# Side-chain changes in a minibinder against a DUF5655 protein

The target is a DUF5655 domain-containing protein from Actinomycetota.

Target sequence: MERWVCPGCDREFERARQAHVCVPGCTVDEVFEPWPPAYREIYDRLLDGLGPVHEDAVGVGVFLKSARKFAEVRPKARSLSLALVLERPIAHPLLSRSLRFSAGRTWHFFKLTRPEDVDGELLDLTAEAYDEAS

Starting minibinder sequence: NYSNEELEEIAERLSEKIIKEQGLKETDDDDPDDPKSVSKKELVSFIKGEMAEIIYQGLDPVEELQ

This is the structural model for those sequences.
Amino acid sequence: MERWVCPGCDREFERARQAHVCVPGCTVDEVFEPWPPAYREIYDRLLDGLGPVHEDAVGVGVFLKSARKFAEVRPKARSLSLALVLERPIAHPLLSRSLRFSAGRTWHFFKLTRPEDVDGELLDLTAEAYDEAS
Amino acid sequence: NYSNEELEEIAERLSEKIIKEQGLKETDDDDPDDPKSVSKKELVSFIKGEMAEIIYQGLDPVEELQ
């Protein structure tokens, strides 16, 4: 697969001159390096079992893409924030908030602090978001 | 077609609309314990990313985010 590399930010996109928030890219390792090791373990567990994922890393975190973005993972001082893009309302013990934009466009935010927070329900929700974006 | 400045301005306005409509409070803490509190900077960042995804799908982000 051949992707376009933006000359301004060095990040890869599916289409030439694709619209994006043009901020400098980095590596996934660089995103997690200054944070507790548990955050990287959480991140790795979230990706486990998914098909191919484009891990689009920037200073604030990692944008996760199948065909389109299905999640954002952002390290914070006290938690790792996972935002899943799902059309439907959901329930989960670690769901901190949902933000509704339009019918079928809801961002679901989770506060994750330990690898054990990545349970089967969260993995199922993550896979559902992945499939909806495919 | 939107310039970067137009996208920023639109994202700012949408963040204010979301904060008002969903009863949220602004905080400087980007990791607040209160689920009703939100960093406006972070919300604008999420909205800008969502607008880019909508444009990628060939749609108008102003119409889709109403």

All structures here are predicted, and every binding outcome is computed from them rather than measured.

1. The first design changes binder Leu7 to Arg in helix 1 and Ser45 to Thr in helix 2. Leu7 has no stable contact with the target, while Ser45 hydrogen-bonds to target Arg74. Predicted affinity decreases, so the starting binder remains the parent sequence, the best so far. Arg7 finds no lasting partner and Thr45 only grazes Arg74, making the lost hydrogen bond a plausible cause.

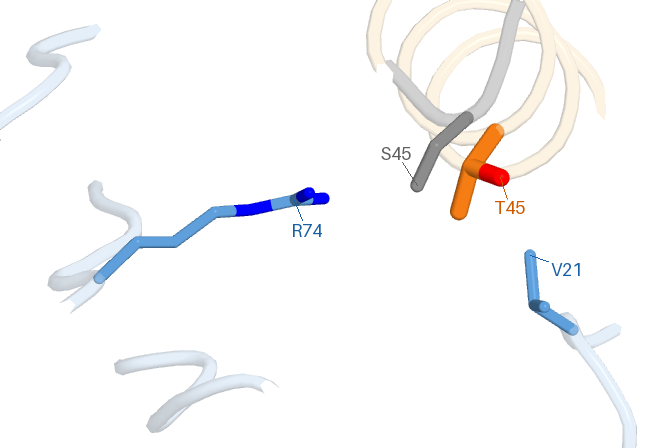
Ser45 to Thr, with the old side chain in gray, the new one in orange, and target Val21 and Arg74 in blue. Throughout, dashed lines are the polar contacts of just the one model drawn; some don't hold up in repeat predictions, and the text doesn't count them.

2. Helix 2 receives Phe46 to Trp and Gln57 to Asp. Phe46 lies against target Glu72, Arg74, Trp107 and Phe109, and Gln57 against target Arg68. The pair is disfavored by the calculation. Asp57 forms a salt bridge with Arg68, but Trp46 loses Arg74 and the binder's loop shifts its contacts. The larger ring may fit poorly, though its effect is not isolated.

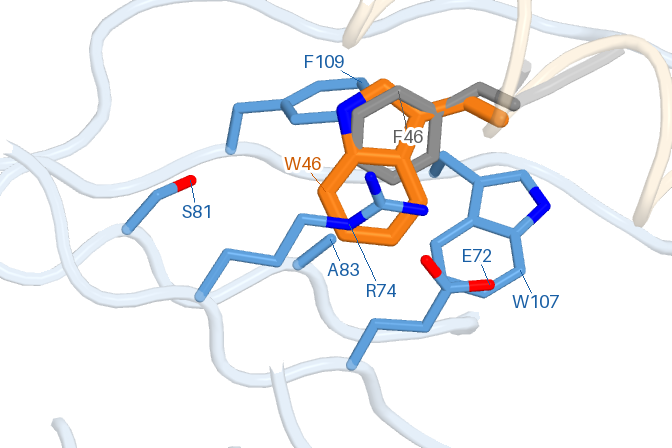
Phe46 to Trp among target Glu72, Arg74, Trp107 and Phe109.

3. Ala52 to Glu, also in helix 2, accompanies Gln57 to Asp. Ala52 rests on target Ala19 and His20, and Gln57 on target Arg68. Predicted affinity is essentially unchanged, and neither change is kept. Glu52 pairs with target Arg11 and hydrogen-bonds to the backbone of target Val21, while Asp57 again pairs with Arg68. The new bonds may merely repay the cost of stripping water from the charges, or the changes may offset each other.

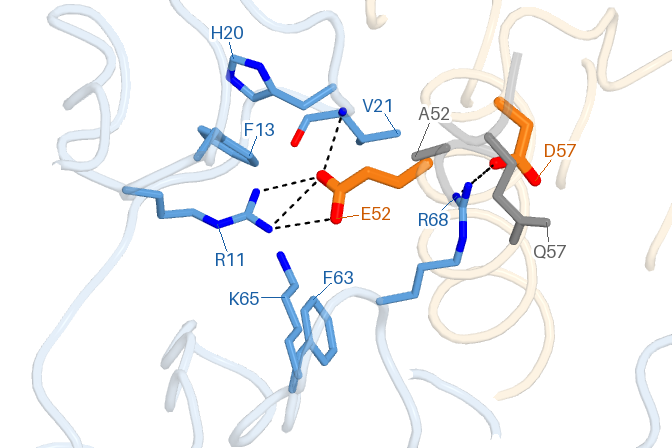
Ala52 to Glu and Gln57 to Asp, with target Arg11, His20, Val21 and Arg68.

4. Ser45 to Thr is now made alone, at the serine that hydrogen-bonds to target Arg74. The design comes out behind in the prediction. Thr45 makes no persistent target contact. Threonine retains a hydroxyl, but its branched side chain has fewer comfortable orientations in a helix and probably cannot aim it at the arginine.

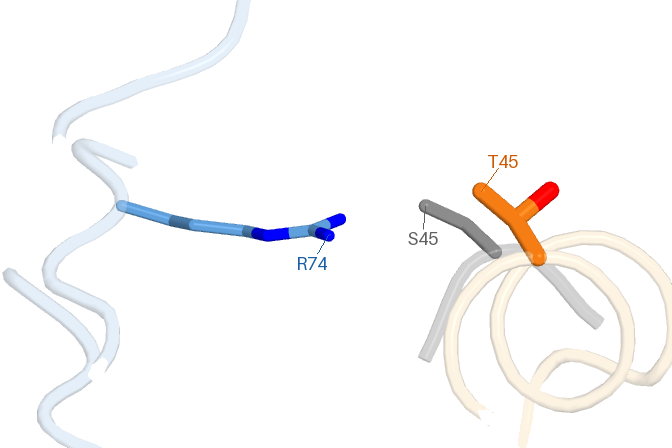
Ser45 to Thr beside target Arg74.

5. This design combines Glu42 to Trp and Ile54 to Glu in helix 2. Glu42 forms salt bridges with target Arg74 and Lys76, while Ile54 just reaches target Arg105. It is expected to be a weaker binder. Trp42 settles on target Leu99 and Phe109, and Glu54 hydrogen-bonds to target Ser102. These gains probably cannot replace the lost salt bridges and the bond from binder Ser45 to Arg74, which also disappears.

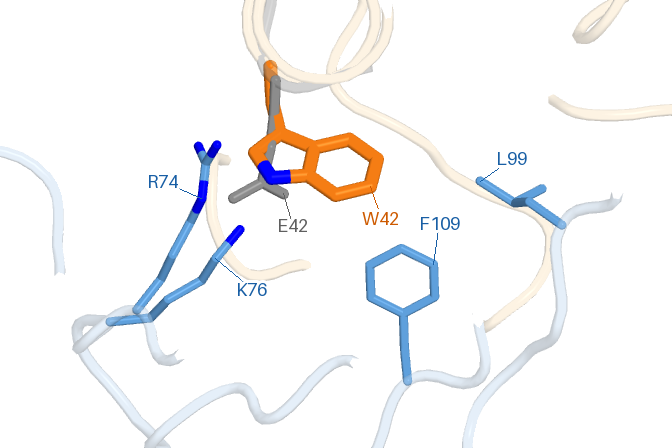
Glu42 to Trp with target Arg74, Lys76, Leu99 and Phe109.

6. Leu7 to Arg is paired with Gly49 to Phe in helix 2. Leu7 has no regular target partner, and Gly49 only skims target Val21 and Lys69. Predicted affinity increases, and both changes enter the parent sequence. Phe49 nestles against target Val21, Val60 and Phe63, whereas Arg7 merely brushes target His20. The likeliest explanation is that the ring covers a hydrophobic patch that glycine leaves open, although Arg7 may contribute.

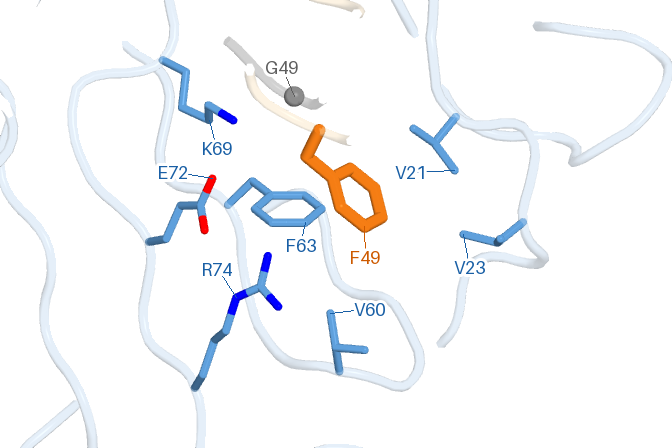
Gly49 to Phe with target Val21, Val23, Val60 and Phe63.

7. Phe49 to Tyr adds a hydroxyl to the ring lying on target Val21, Val60 and Phe63. The design comes out about level in the prediction, and Phe49 stays. Tyr49 touches the same residues, suggesting that the ring does the work and the hydroxyl is simply tolerated.

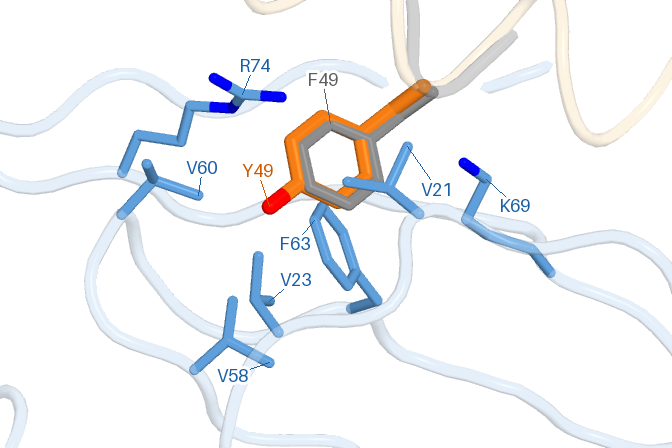
Phe49 to Tyr with target Val21, Val60 and Phe63.

8. Glu64 to Asp shortens a helix 3 residue that hydrogen-bonds to target Ser102 through both backbone and side chain. The change is disfavored by the calculation. Asp64 still touches Ser102 but loses those bonds. The charge is the same, so shorter reach or aspartate's lower helix propensity may be responsible.

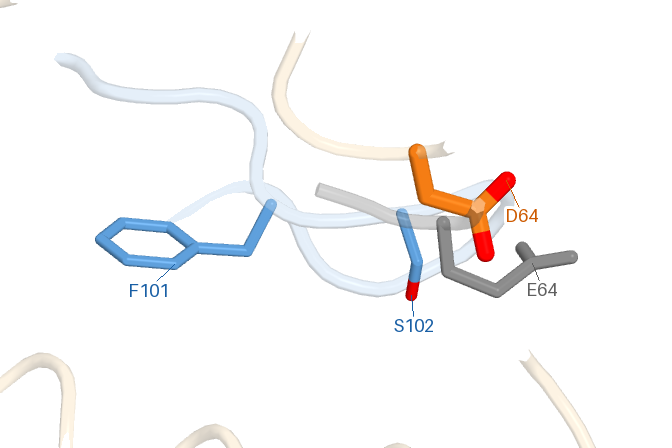
Glu64 to Asp near target Phe101 and Ser102.

9. Asp31 to Trp, in the loop between helices 1 and 2, is combined with Phe46 to Leu. The Asp31 backbone hydrogen-bonds to target Lys111, and Phe46 contacts target Glu72, Phe101, Trp107 and Phe109. Predicted affinity decreases. Trp31 spreads over target Lys76, Ser81, Phe109 and Lys111, while Leu46 keeps only Trp107 and Phe109. Removing an acid from beside these lysines may cost more than the added packing returns.

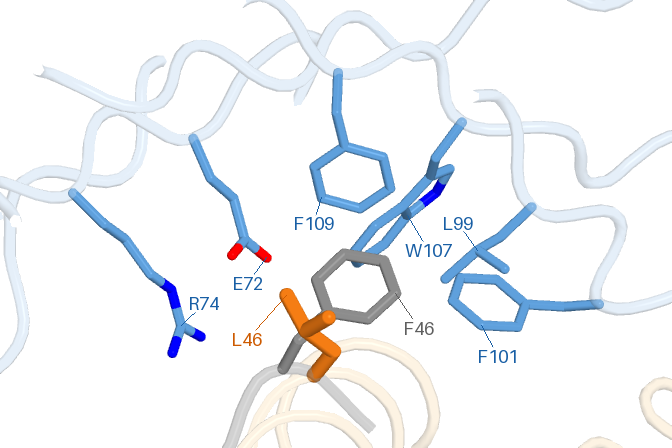
Phe46 to Leu among target Glu72, Phe101, Trp107 and Phe109.

10. Phe46 to Leu now comes with Asp30 to Glu in the loop. Phe46 sits on the target's aromatic cluster, and Asp30 touches target Lys111 and forms a salt bridge with target Lys76. Predicted affinity holds roughly steady, and the parent sequence stands. Glu30 scarcely reaches Lys76, while Leu46 contacts target Arg74, Trp107 and Phe109. Leucine thus seems tolerable, which points to Trp31 as the likelier liability in design 9.

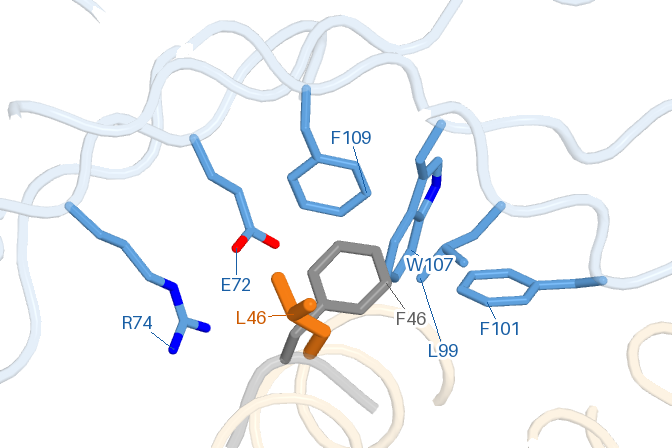
Phe46 to Leu with target Arg74, Trp107 and Phe109.

11. The changes are Val38 to Leu in the loop and Glu50 to Arg in helix 2. Val38 leans on target Arg97, while Glu50 forms a salt bridge with target Arg105 and a hydrogen bond with target Trp107. The design comes out behind in the prediction. Leu38 preserves its contact, but Arg50 loses those bonds and puts a positive charge near Arg105, so charge reversal is the probable cause.

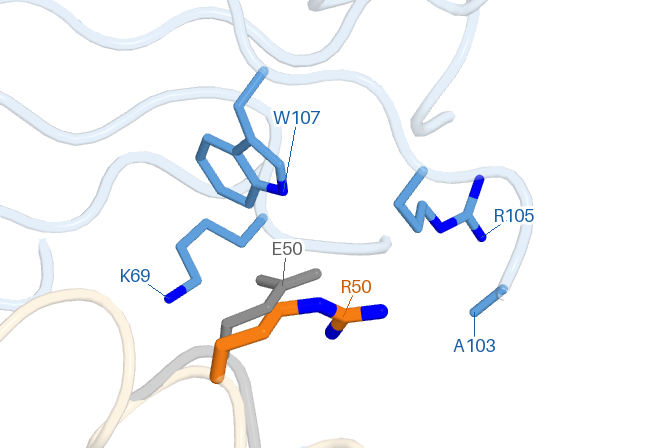
Glu50 to Arg near target Lys69, Arg105 and Trp107.

12. Asp31 to Tyr and Phe49 to Trp are made together. Asp31 bonds through its backbone to target Lys111, and Phe49 covers target Val21, Val60 and Phe63. Predicted affinity decreases sharply. Tyr31 rests on Lys111, Trp49 extends to target Val23 and Val58, and binder Asp30 loses its salt bridge. The missing loop charge, an oversized ring at position 49, or both could outweigh the wider packing.

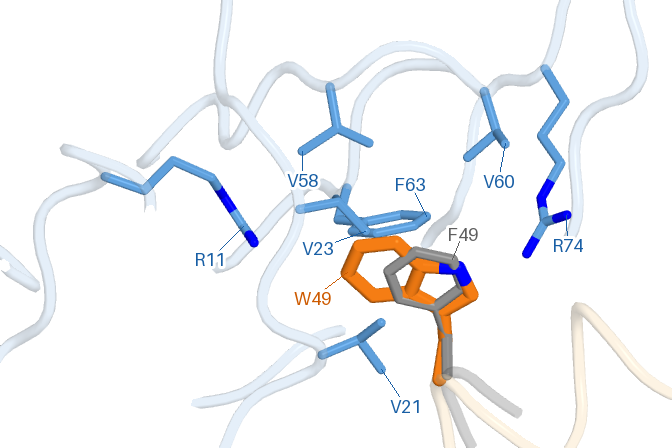
Phe49 to Trp with target Val21, Val23, Val58, Val60 and Phe63.

13. Glu64 to Leu replaces the helix 3 acid that hydrogen-bonds to target Ser102. The calculation shows no clear preference, so Glu64 remains. Leu64 lies against target Phe101 instead. Hydrophobic contact may compensate for the lost bonds, an exchange that aspartate cannot offer.

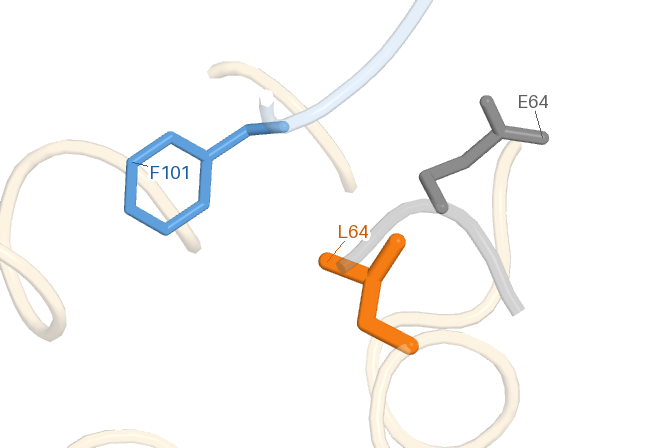
Glu64 to Leu near target Phe101, with the old binder superimposed on the new pose.

14. Asp30 to Arg reverses the charge of the loop residue that pairs with target Lys76 and touches target Lys111. The design is expected to be a much weaker binder. Arg30 holds no stable contact, and neighboring loop contacts rearrange. Since glutamate appears tolerated here even without the salt bridge, repulsion from this basic surface is the likely problem.

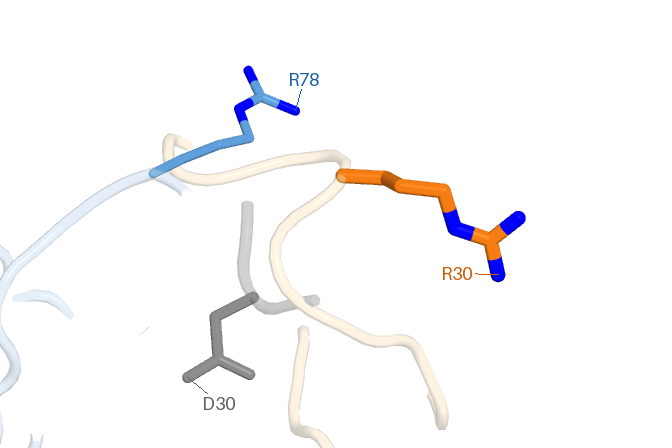
Asp30 to Arg with target Arg78, the old binder overlaid on the new pose.

15. Ala52 to Glu is made alone, where alanine now touches only target His20. The change is favored by the calculation and joins the parent sequence. Glu52 forms a salt bridge with target Arg11, lies against target His20 and Val21, and hydrogen-bonds to the Val21 backbone. These contacts apparently outweigh the nearby negative charge of target Asp56. The neutral result of design 3 may reflect its Asp57 or its different parent sequence.

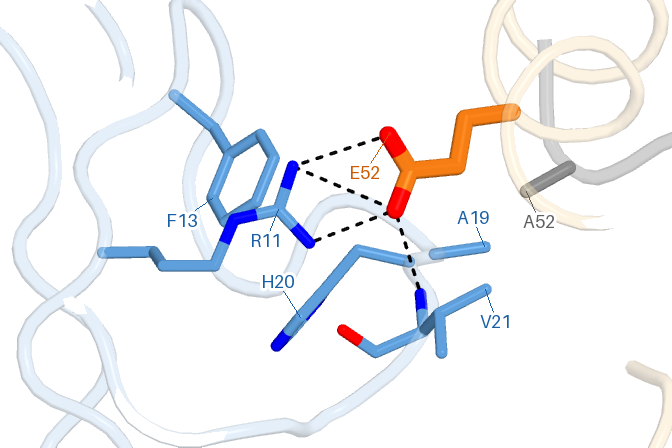
Ala52 to Glu with target Arg11, Ala19, His20 and Val21.

16. Leu59 to Glu, in the loop before helix 3, accompanies Glu64 to Tyr. Leu59 has no consistent target contact, and Glu64 now only grazes target Ser102 and Ala103. The design comes out ahead in the prediction, and both changes are carried forward. Tyr64 presses against Ser102 and hydrogen-bonds to the backbone of Ala103, a residue that Glu59 hardly touches. The contacts suggest a role for tyrosine, but the added negative charge may also help.

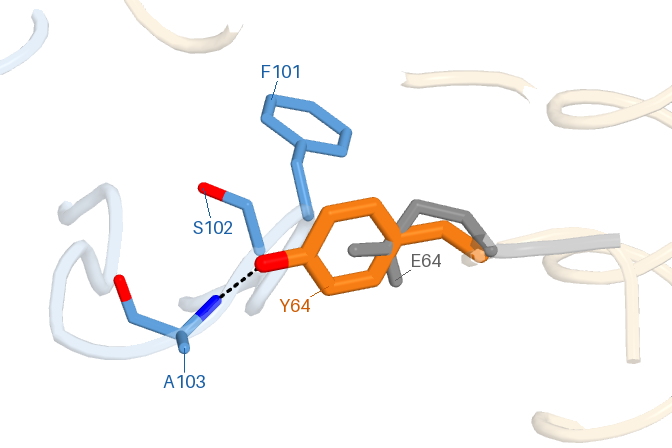
Glu64 to Tyr beside target Phe101, Ser102 and Ala103.

17. Leu24 to Gln, in the loop after helix 1, is combined with Gln57 to Ile. The old residues lightly touch target Arg97 and Arg68, respectively. The pair is strongly disfavored by the calculation. Gln24 meets target Leu99, Ile57 stays marginal, and contacts elsewhere are both gained and lost. These shifts do not explain so large a decline.

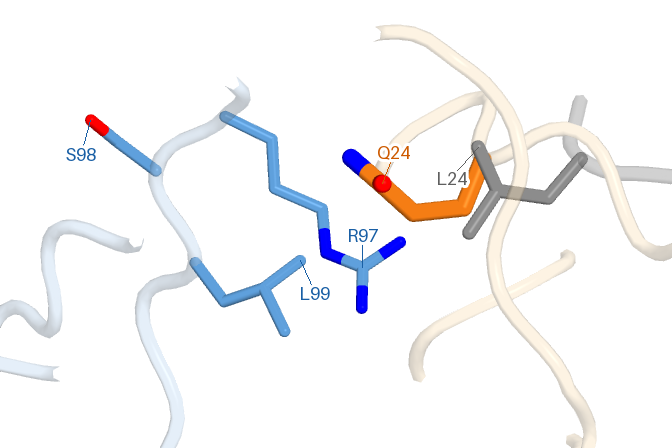
Leu24 to Gln near target Arg97, Ser98 and Leu99.

18. Phe49 to Val replaces the ring that now contacts target Val21, Val23 and Phe63. Predicted affinity decreases greatly. Val49 retains Val21 and Phe63 but no longer reaches Val23. Valine probably covers too little of the patch compared with phenylalanine or tyrosine, and its branching is less suited to a helix.

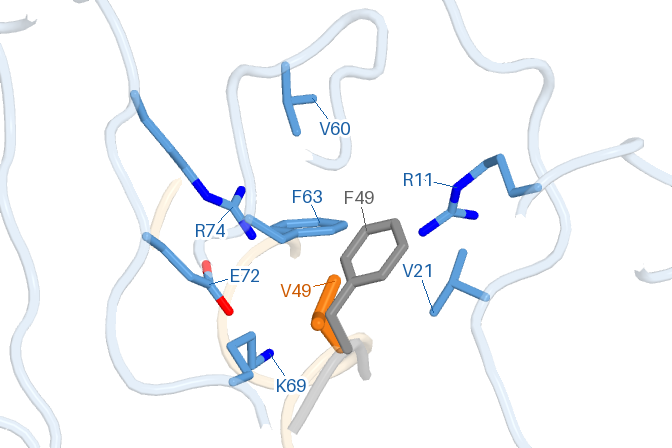
Phe49 to Val with target Val21, Val60 and Phe63.

19. Asp31 to His is paired with Glu52 to Lys. Asp31 now hydrogen-bonds to target Arg78 and Ser79 and forms a salt bridge with target Lys111, while Glu52 pairs with target Arg11. The design comes out far behind in the prediction. His31 keeps a bond to Ser79, but Lys52 only brushes target Ala19, and neither salt bridge survives. Losing either acid beside its basic partner could contribute.

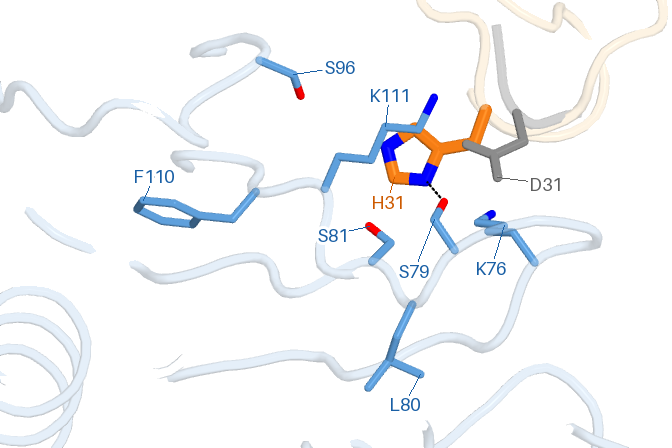
Asp31 to His among target Lys76, Ser79, Ser81 and Lys111.

The best design overall is design 16, which carries Leu7 to Arg, Gly49 to Phe, Ala52 to Glu, Leu59 to Glu and Glu64 to Tyr. It is expected to be a much stronger binder than the starting sequence, and its interface is predicted with confidence.

Final sequence: NYSNEEREEIAERLSEKIIKEQGLKETDDDDPDDPKSVSKKELVSFIKFEMEEIIYQGEDPVEYLQ

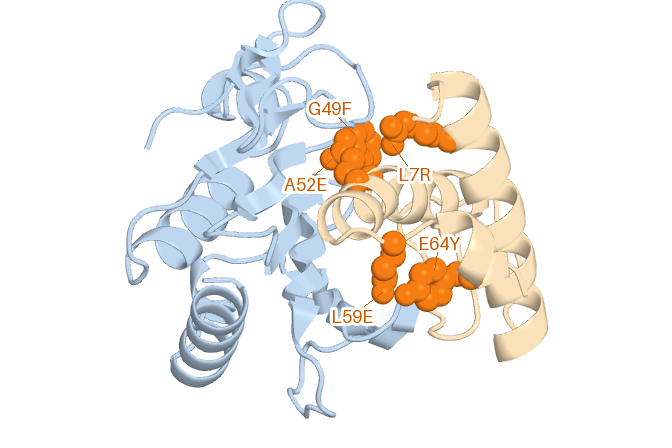
The final complex, with the target in pale blue, the binder in pale orange, and side chains that differ from the start as orange spheres.

Against this target, the predictions favor a helix with a hydrophobic center flanked by acids. Binder position 49 does best with phenylalanine or tyrosine on the patch around target Val21 and Phe63. Position 46 suits phenylalanine, and apparently leucine, against the aromatic cluster around target Phe109. Around them, binder Glu42, Glu50 and Glu52 pair with target Lys76, Arg105 and Arg11, respectively, and binder Ser45 hydrogen-bonds to target Arg74.

The predictions also favor an acidic loop, with binder Asp30 and Asp31 facing target Lys76, Arg78 and Lys111. Binder Tyr64, beside target Ser102 and Ala103, is favored together with Glu59.

The clearest residues to avoid in the binder are Arg30, Thr45, Val49 and Asp64, each disfavored on its own. Paired changes also argue, less directly, against rings in place of the acids at positions 31 and 42, positive charges at 50 and 52, and Gln24 together with Ile57.